The target is PurS, a subunit of the purine biosynthesis enzyme phosphoribosylformylglycinamidine synthase, here from Armatimonadota. The site consists mainly of two loops, plus neighbouring helix and strand residues. The binder is an antibody Fv.

Target sequence: MARVKVTVTLKPALLDSQGKVVQSALTQLGYEGVDGVRIGKYVELTVPDSENIDAQVKEMCEKLLSNPVIEDYQFEVIR

Starting Fv: VH: EVQLQESGPGLVKPSETLSLTCTVSGDPGSKFRLNWIRQPPGRALEWMGYINYLGFTSYSLSLRSRITISRDTSKNQYSLRLSSVTAADTAMYYCALDDLGDEIKSYWGQGTTVTVSS VL: DIVLTQSPSSLSASVGDRVTITCRASESVSQEGIDLLHWFQQKPGKAPKLLIYLNTFLQSGVPSRFSGSGSGTDFTLTISSLQPEDFATYYCQQVDRLLYTFGQGTKLEIK

The two are predicted to dock like this:
Amino acid sequence: MARVKVTVTLKPALLDSQGKVVQSALTQLGYEGVDGVRIGKYVELTVPDSENIDAQVKEMCEKLLSNPVIEDYQFEVIR
Amino acid sequence: EVQLQESGPGLVKPSETLSLTCTVSGDPGSKFRLNWIRQPPGRALEWMGYINYLGFTSYSLSLRSRITISRDTSKNQYSLRLSSVTAADTAMYYCALDDLGDEIKSYWGQGTTVTVSS
Amino acid sequence: DIVLTQSPSSLSASVGDRVTITCRASESVSQEGIDLLHWFQQKPGKAPKLLIYLNTFLQSGVPSRFSGSGSGTDFTLTISSLQPEDFATYYCQQVDRLLYTFGQGTKLEIK
Repeated sequence: MARVKVTVTLKPALLDSQGKVVQSALTQLGYEGVDGVRIGKYVELTVPDSENIDAQVKEMCEKLLSNPVIEDYQFEVIR
Repeated sequence: EVQLQESGPGLVKPSETLSLTCTVSGDPGSKFRLNWIRQPPGRALEWMGYINYLGFTSYSLSLRSRITISRDTSKNQYSLRLSSVTAADTAMYYCALDDLGDEIKSYWGQGTTVTVSS
Repeated sequence: DIVLTQSPSSLSASVGDRVTITCRASESVSQEGIDLLHWFQQKPGKAPKLLIYLNTFLQSGVPSRFSGSGSGTDFTLTISSLQPEDFATYYCQQVDRLLYTFGQGTKLEIK
């Protein structure tokens, strides 16, 4: 079995409204110079270890774990 | 600049298989979906399906039992096969490429007409 | 399938008019606060051309008189001052899921 860690974020050009709310809150708490806060999804899964695991994970991301029209993803496979 | 060109027979007999090719020139980018869209004469656009840069396909529910979209990776060509055609399949057929980069772009071929007739 | 219903099916307008075309989805086409809806223009004998992607983003080279608005299930394409080259058929398209759909089209004719 292998562990897969997936990170999914909105594409840079799209407004991250959750990130804007967090940025405002950090400024109100006194943290100056904070910019570019991005909030994403993090998915961990355990899958059977196989030689085509990278292709399988990409397919999962394309079909379900992300929406490629509006999101970018990256993942790490840990054996 | 990405350019697309549809090709294939303009006349197909009922019950046979419609087969078209889309040839893509230029750099489509690292993430894209290659769509087939058709338009019957005087009618609305109908999305048929796509194949993405990984070879994953998605088909409209109305056509999924009759459609296959595939890619020839060595020649940058994409194929549409539609089996068991009827007169209702007479249309202009387009291939269209969606570049899913930071800015979405859509590239279309000129279309090719297919008539289903005895 | 998500059904997109455009209104009106056709309209006539004069150069200089403000024109609005609506697209209503049978279910929400939003994800993460982003509306997954495109607008296309098609002139007779030509392939469709992308005007607006993700509801509000103008494609490069498209005049600023075109704009998109709305959210969720109800969307509007606006042409603020109609020009002679704007007479065409307009389609909305949803791209929210694996299954894309087009609206039935709105034909814009010169009065």

Binder residues carry H: (heavy chain) or L: (light chain), and target residues have no prefix. Numbering runs sequentially along each chain, not by an antibody scheme. The site's loops span K11 to L15 and N67 to I70, with the charged helix residues K58, E59, E62 and K63 alongside.

Nothing here has been made or tested; all structures and binding effects are predictions. In each round, a script applies swaps to the template, meaning the best design so far.

## Round 1

The H:F56M + L:L36G variant's predicted affinity is about unchanged, so the template stays. In CDR-H2, the phenylalanine touches only K63, while the flexible methionine lies along E59, E62 and K63. In CDR-L1, glycine gives up the leucine's hydrophobic contact with V69 and I70. A gain and a loss may be cancelling.

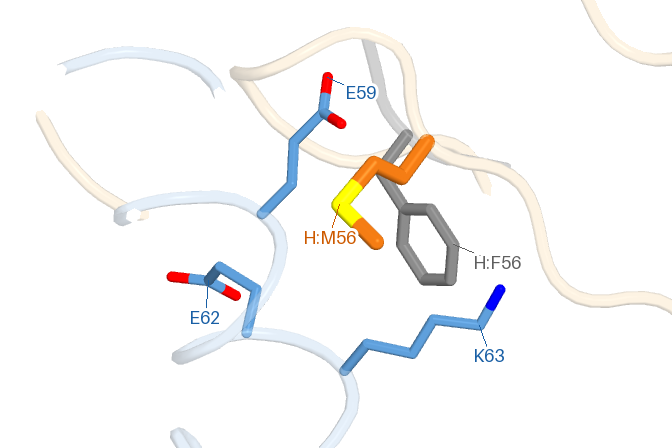
H:F56M beside E59, E62 and K63, with the old side chain in gray, the new one in orange and target residues in blue. These views use one predicted model apiece and draw its polar contacts as dashes; the text counts only contacts that most of the models share.

## Round 2

According to the prediction, H:R33Y + L:E32F makes the binder worse at holding the target, and the pair is dropped. The CDR-H1 tyrosine hydrogen-bonds to E62 and meets P68, both only grazed by the arginine. The phenylalanine keeps contact with L10, adds K41 and removes a negative charge near E71. However, H:L100 loses P68 and L:Q31 loses its hydrogen bond to N67, so the rings may be unsettling their neighbours.

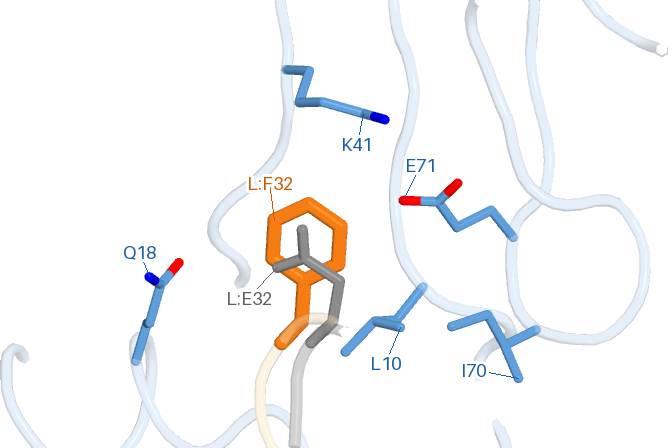
L:E32F with L10, Q18, K41, I70 and E71.

## Round 3

With H:L54P + L:L54I in place, the target is predicted to be engaged less well than by the template, which stays. Each swap trims a contact. The CDR-H2 proline keeps E62 but loses K58, and the CDR-L2 isoleucine keeps L14 but loses I70, perhaps because it branches closer to the backbone. New contacts elsewhere with D72 and V69 apparently do not compensate.

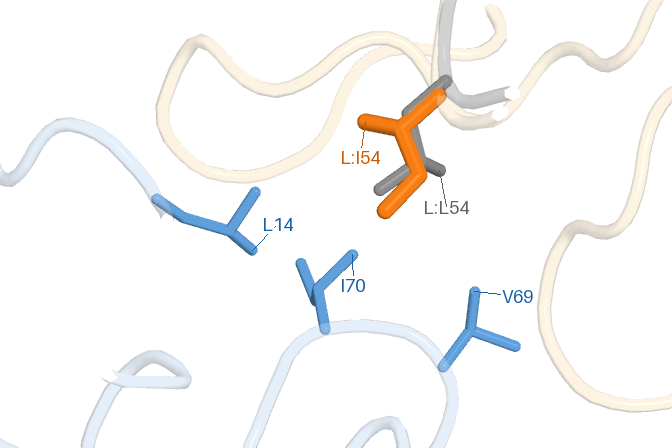
L:L54I with L14, V69 and I70.

## Round 4

Computed affinity is roughly maintained with H:Y53S + H:D102E, leaving the template unchanged. Serine loses the tyrosine's hydrogen bond and packing against E62. The longer acid in CDR-H3 reaches P12 but remains near the similarly charged D72. Meanwhile, H:K31 forms a salt bridge with D72 and H:G101 a backbone hydrogen bond with K11, which may offset the loss.

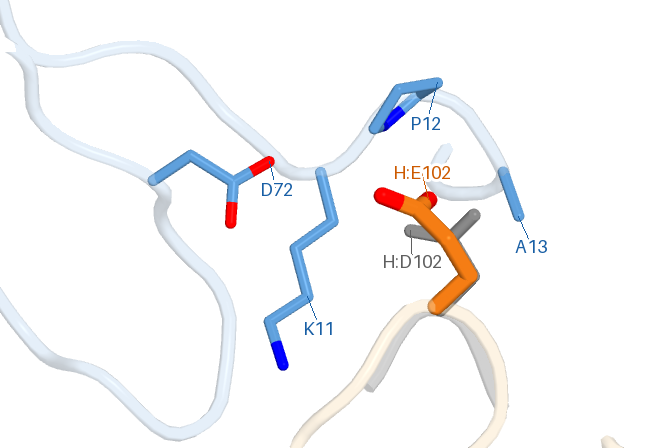
H:D102E with K11, P12, A13 and D72.

## Round 5

The prediction has H:Y53A + L:L98T holding the target no better or worse, so neither swap is kept. Alanine also abandons E62, and the CDR-L3 threonine loses only the leucine's faint brush with E62 and K63. The same H:K31 and H:G101 bonds appear. Together with round 4, this suggests that the H:Y53 ring is dispensable.

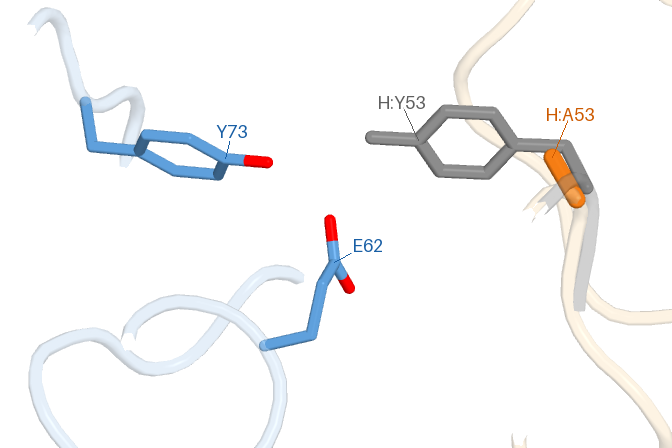
H:Y53A with E62 and Y73.

## Round 6

With H:L100T + H:D102F, modelled engagement falls below that of the template, which is retained. Threonine preserves the backbone hydrogen bond to K11 but loses the leucine's contact with P68. Phenylalanine removes the charge near D72 and rests against A13. That looks helpful, so the smaller, more polar residue at H:100 is the likelier cost.

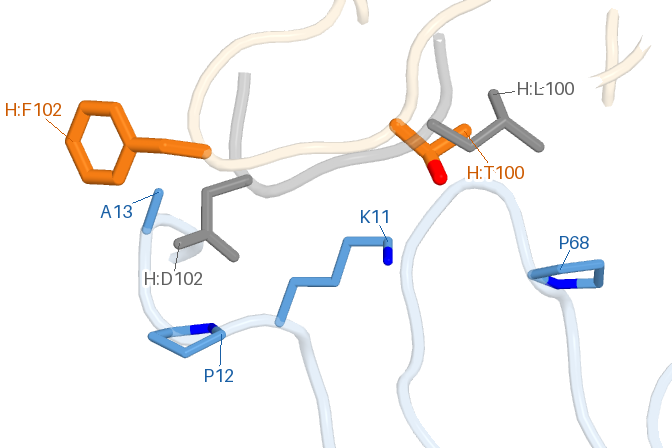
H:L100T + H:D102F with K11, P12, A13 and P68.

## Round 7

The H:F56I + L:E32D variant's predicted affinity increases, and it becomes the template. Like methionine earlier, isoleucine extends contact from K63 to E59 and E62, plausibly against the nonpolar stems of these charged side chains. The shorter aspartate lets go of L10 and still sits near E71, to which L:Q31 now hydrogen-bonds. H:L100 loses P68 and L:L36 loses I70 in this model. Either swap could be behind the gain.

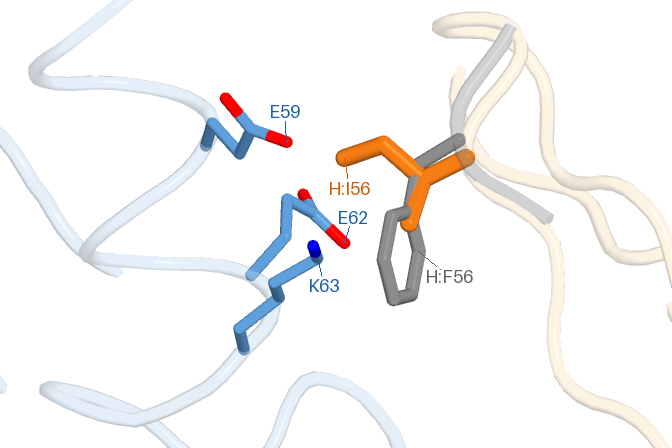
H:F56I with E59, E62 and K63.

## Round 8

According to the prediction, H:L54D + H:D99N + L:G33N + L:Y100L improves the hold on the target, and all four carry forward. The CDR-L1 asparagine hydrogen-bonds to S17, where glycine made no contact. The aspartate trades the leucine's packing against K58 and E62 for a glancing approach to K58 and Y73. H:99 stays off the target, and L:100 loses a marginal touch on V69.

E62 also changes partners: H:R33 forms a salt bridge, and H:Y50 hydrogen-bonds and packs against it, while the H:Y53 bond disappears. L:Q31 loses its bond to N67. The new polar contacts may explain the gain, but no swap is isolated.

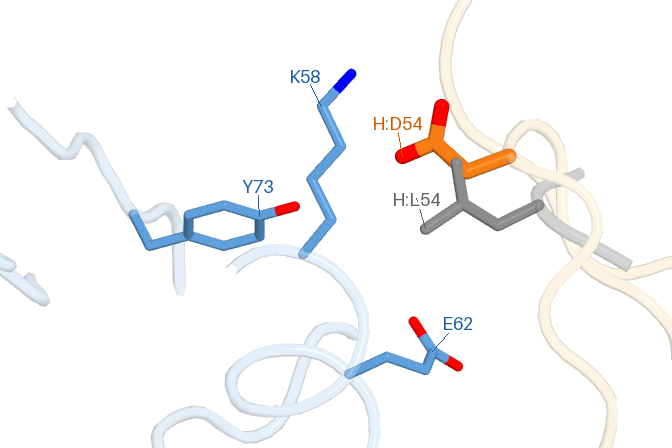
H:L54D with K58, E62 and Y73.

## Round 9

With H:Y53L + H:L100I, the target is expected to be engaged less well, so the template stands. H:53 loses only a light touch on Y73. Isoleucine at H:100 keeps K11 and P68 but misses V69, suggesting that leucine's shape fits better. E62 also loses H:R33 and H:Y50, and now has the acidic H:D54 nearby.

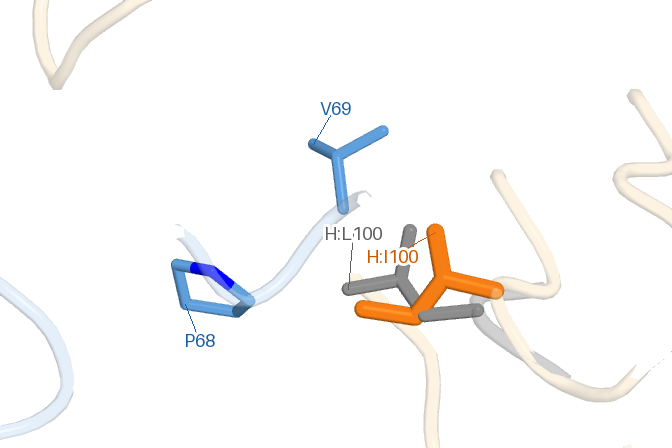
H:L100I with P68 and V69.

## Round 10

Predicted affinity drops sharply for H:I104R + L:D32I + L:L36N + L:L98M, and the set is discarded. The variant cannot be placed reliably on the target, so its contacts are unknown. In the template, L:L36 covers V69 and I70, H:I104 skims V69, L:L98 meets K63 and L:D32 lies near E71. Putting asparagine and arginine beside a hydrophobic loop is a plausible cause, though only a guess.

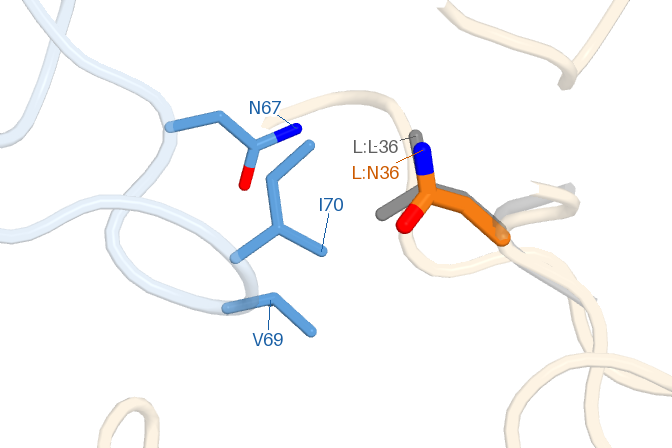
L:L36N with N67, V69 and I70, with the variant laid onto the template's pose.

## Round 11

The prediction makes H:Y50W + H:L100R + H:D102R + L:L98F far worse at holding the target, and none is kept. Tryptophan lacks the tyrosine's hydroxyl and loses E62, as does H:R33. Arginine at H:100 gives up P68, V69 and the backbone bond, and puts a positive charge beside K11. H:102 slips from resting on A13 to grazing it, while L:98 still meets K63. Both heavy-chain anchors appear to weaken together.

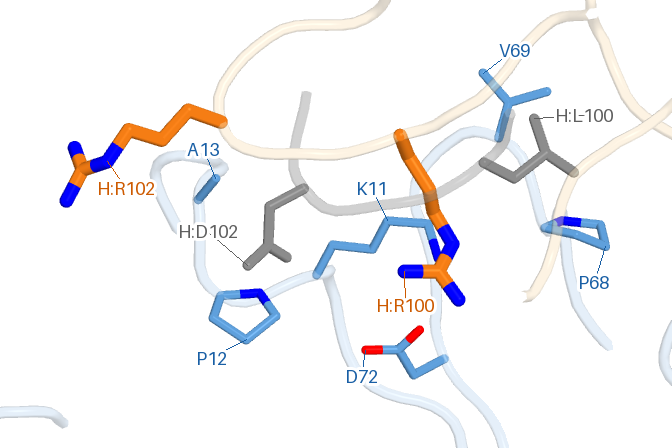
H:L100R + H:D102R with K11, P12, A13, P68, V69 and D72.

## Round 12

With H:Y50T + H:N52D, modelled engagement is far poorer, and the template stays. Both original CDR-H2 residues hydrogen-bond to E62. Threonine is probably too short to reach it, and aspartate replaces a hydrogen-bond donor with a repelling charge. The H:R33 salt bridge goes too, and a restored bond from H:Y53 does not appear to make up for it.

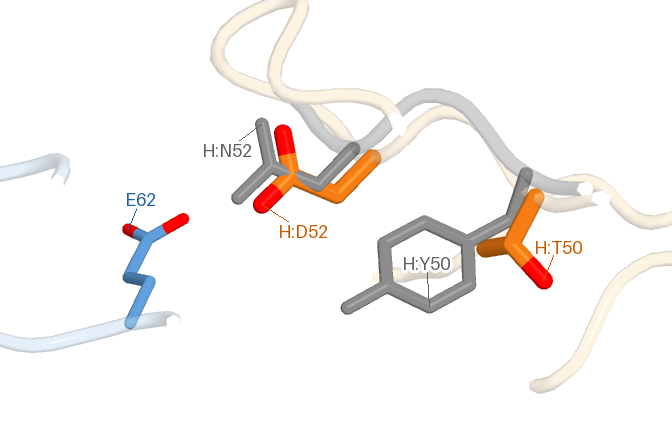
H:N52D + H:Y50T with E62.

## Round 13

The H:I56D + H:G101K + L:D96P + L:L98M variant's computed affinity decreases greatly, so it is set aside. Where isoleucine lies across K58, E59 and E62, aspartate just brings a negative charge near E59. H:101 and L:96 remain marginal, near K11 and N67 respectively, and methionine loosens the contact with K63. E62 again loses its bonds to H:R33 and H:Y50. The aspartate is the clearest suspect, though proline could also distort CDR-L3.

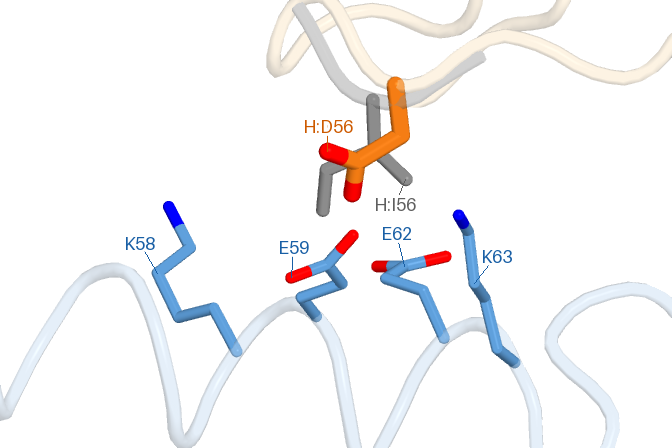
H:I56D with K58, E59, E62 and K63.

## Round 14

According to the prediction, H:R33S + H:I104P leaves the binder with a much weaker hold, and the template is kept. Serine cannot replace the arginine's salt bridge to E62, and H:Y50 and H:N52 lose packing there as well. Proline removes only a faint V69 contact, but it may also reshape CDR-H3.

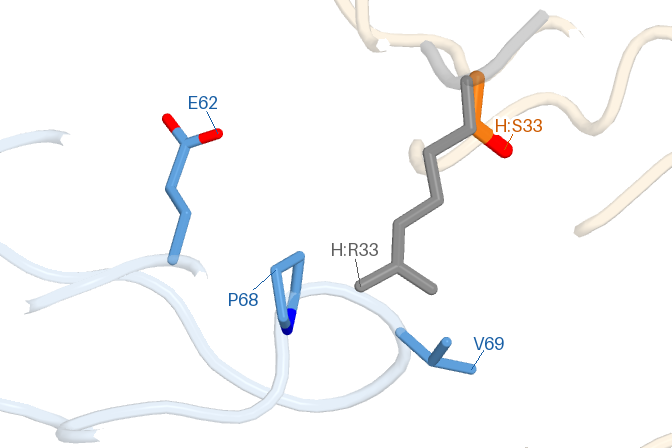
H:R33S with E62, P68 and V69.

## Round 15

With H:Y53E + L:R97K, the target is predicted to be engaged better than by the template, and both swaps are kept. Neither new side chain makes a lasting target contact. The tyrosine only brushes Y73, the arginine is already off the target, and the H:K31 salt bridge to D72 is lost. The contacts do not explain this gain.

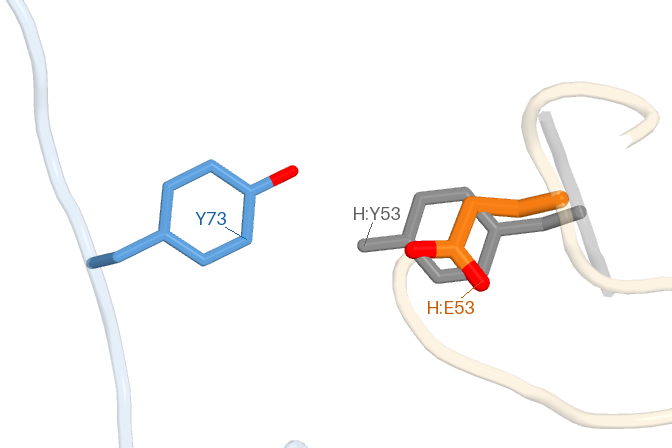
H:Y53E with Y73.

## What this target wants

The round 15 design is the best overall, with a confidently modelled interface and much better predicted binding than the start. It carries H:Y53E + H:L54D + H:F56I + H:D99N + L:E32D + L:G33N + L:R97K + L:Y100L.

Final Fv: VH: EVQLQESGPGLVKPSETLSLTCTVSGDPGSKFRLNWIRQPPGRALEWMGYINEDGITSYSLSLRSRITISRDTSKNQYSLRLSSVTAADTAMYYCALDNLGDEIKSYWGQGTTVTVSS VL: DIVLTQSPSSLSASVGDRVTITCRASESVSQDNIDLLHWFQQKPGKAPKLLIYLNTFLQSGVPSRFSGSGSGTDFTLTISSLQPEDFATYYCQQVDKLLLTFGQGTKLEIK

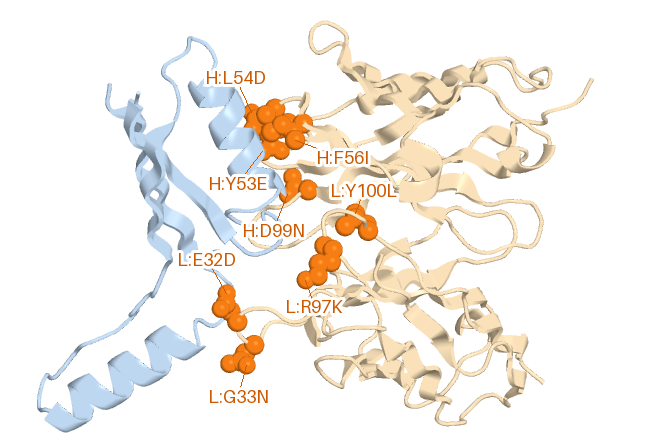
The final complex, with the target in pale blue, the binder in pale orange and side chains that differ from the start as orange spheres.

On the helix, the predictions favor surrounding E62 with a positive charge and hydrogen-bond donors: H:R33, H:Y50 and H:N52. Every variant that breaks this arrangement fares worse. Beside it, they favor an aliphatic side chain at H:56, and they accommodate aspartate at H:54, which forms a salt bridge with K58 in the final model. L:L98 rests against K63, while H:53 needs no ring.

Over the loops, they favor hydrophobic cover. H:L100 spans P68 and V69 while its backbone bonds to K11, and L:I34, L:L36, L:L54, L:F57 and L:V95 share L10, L14, V69 and I70. Polar contacts line the edges: L:N33 with S17, L:Q31 with E71 and the L:D96 backbone with N67.

The predictions argue against acids at H:52 or H:56, small residues at H:33 or H:50, and replacing H:L100 with threonine, isoleucine or arginine. Charge needs judging locally, since L:D32 remains near E71 even in the best design. Every swap comes with at least one other, so these preferences are inferred from patterns across the rounds.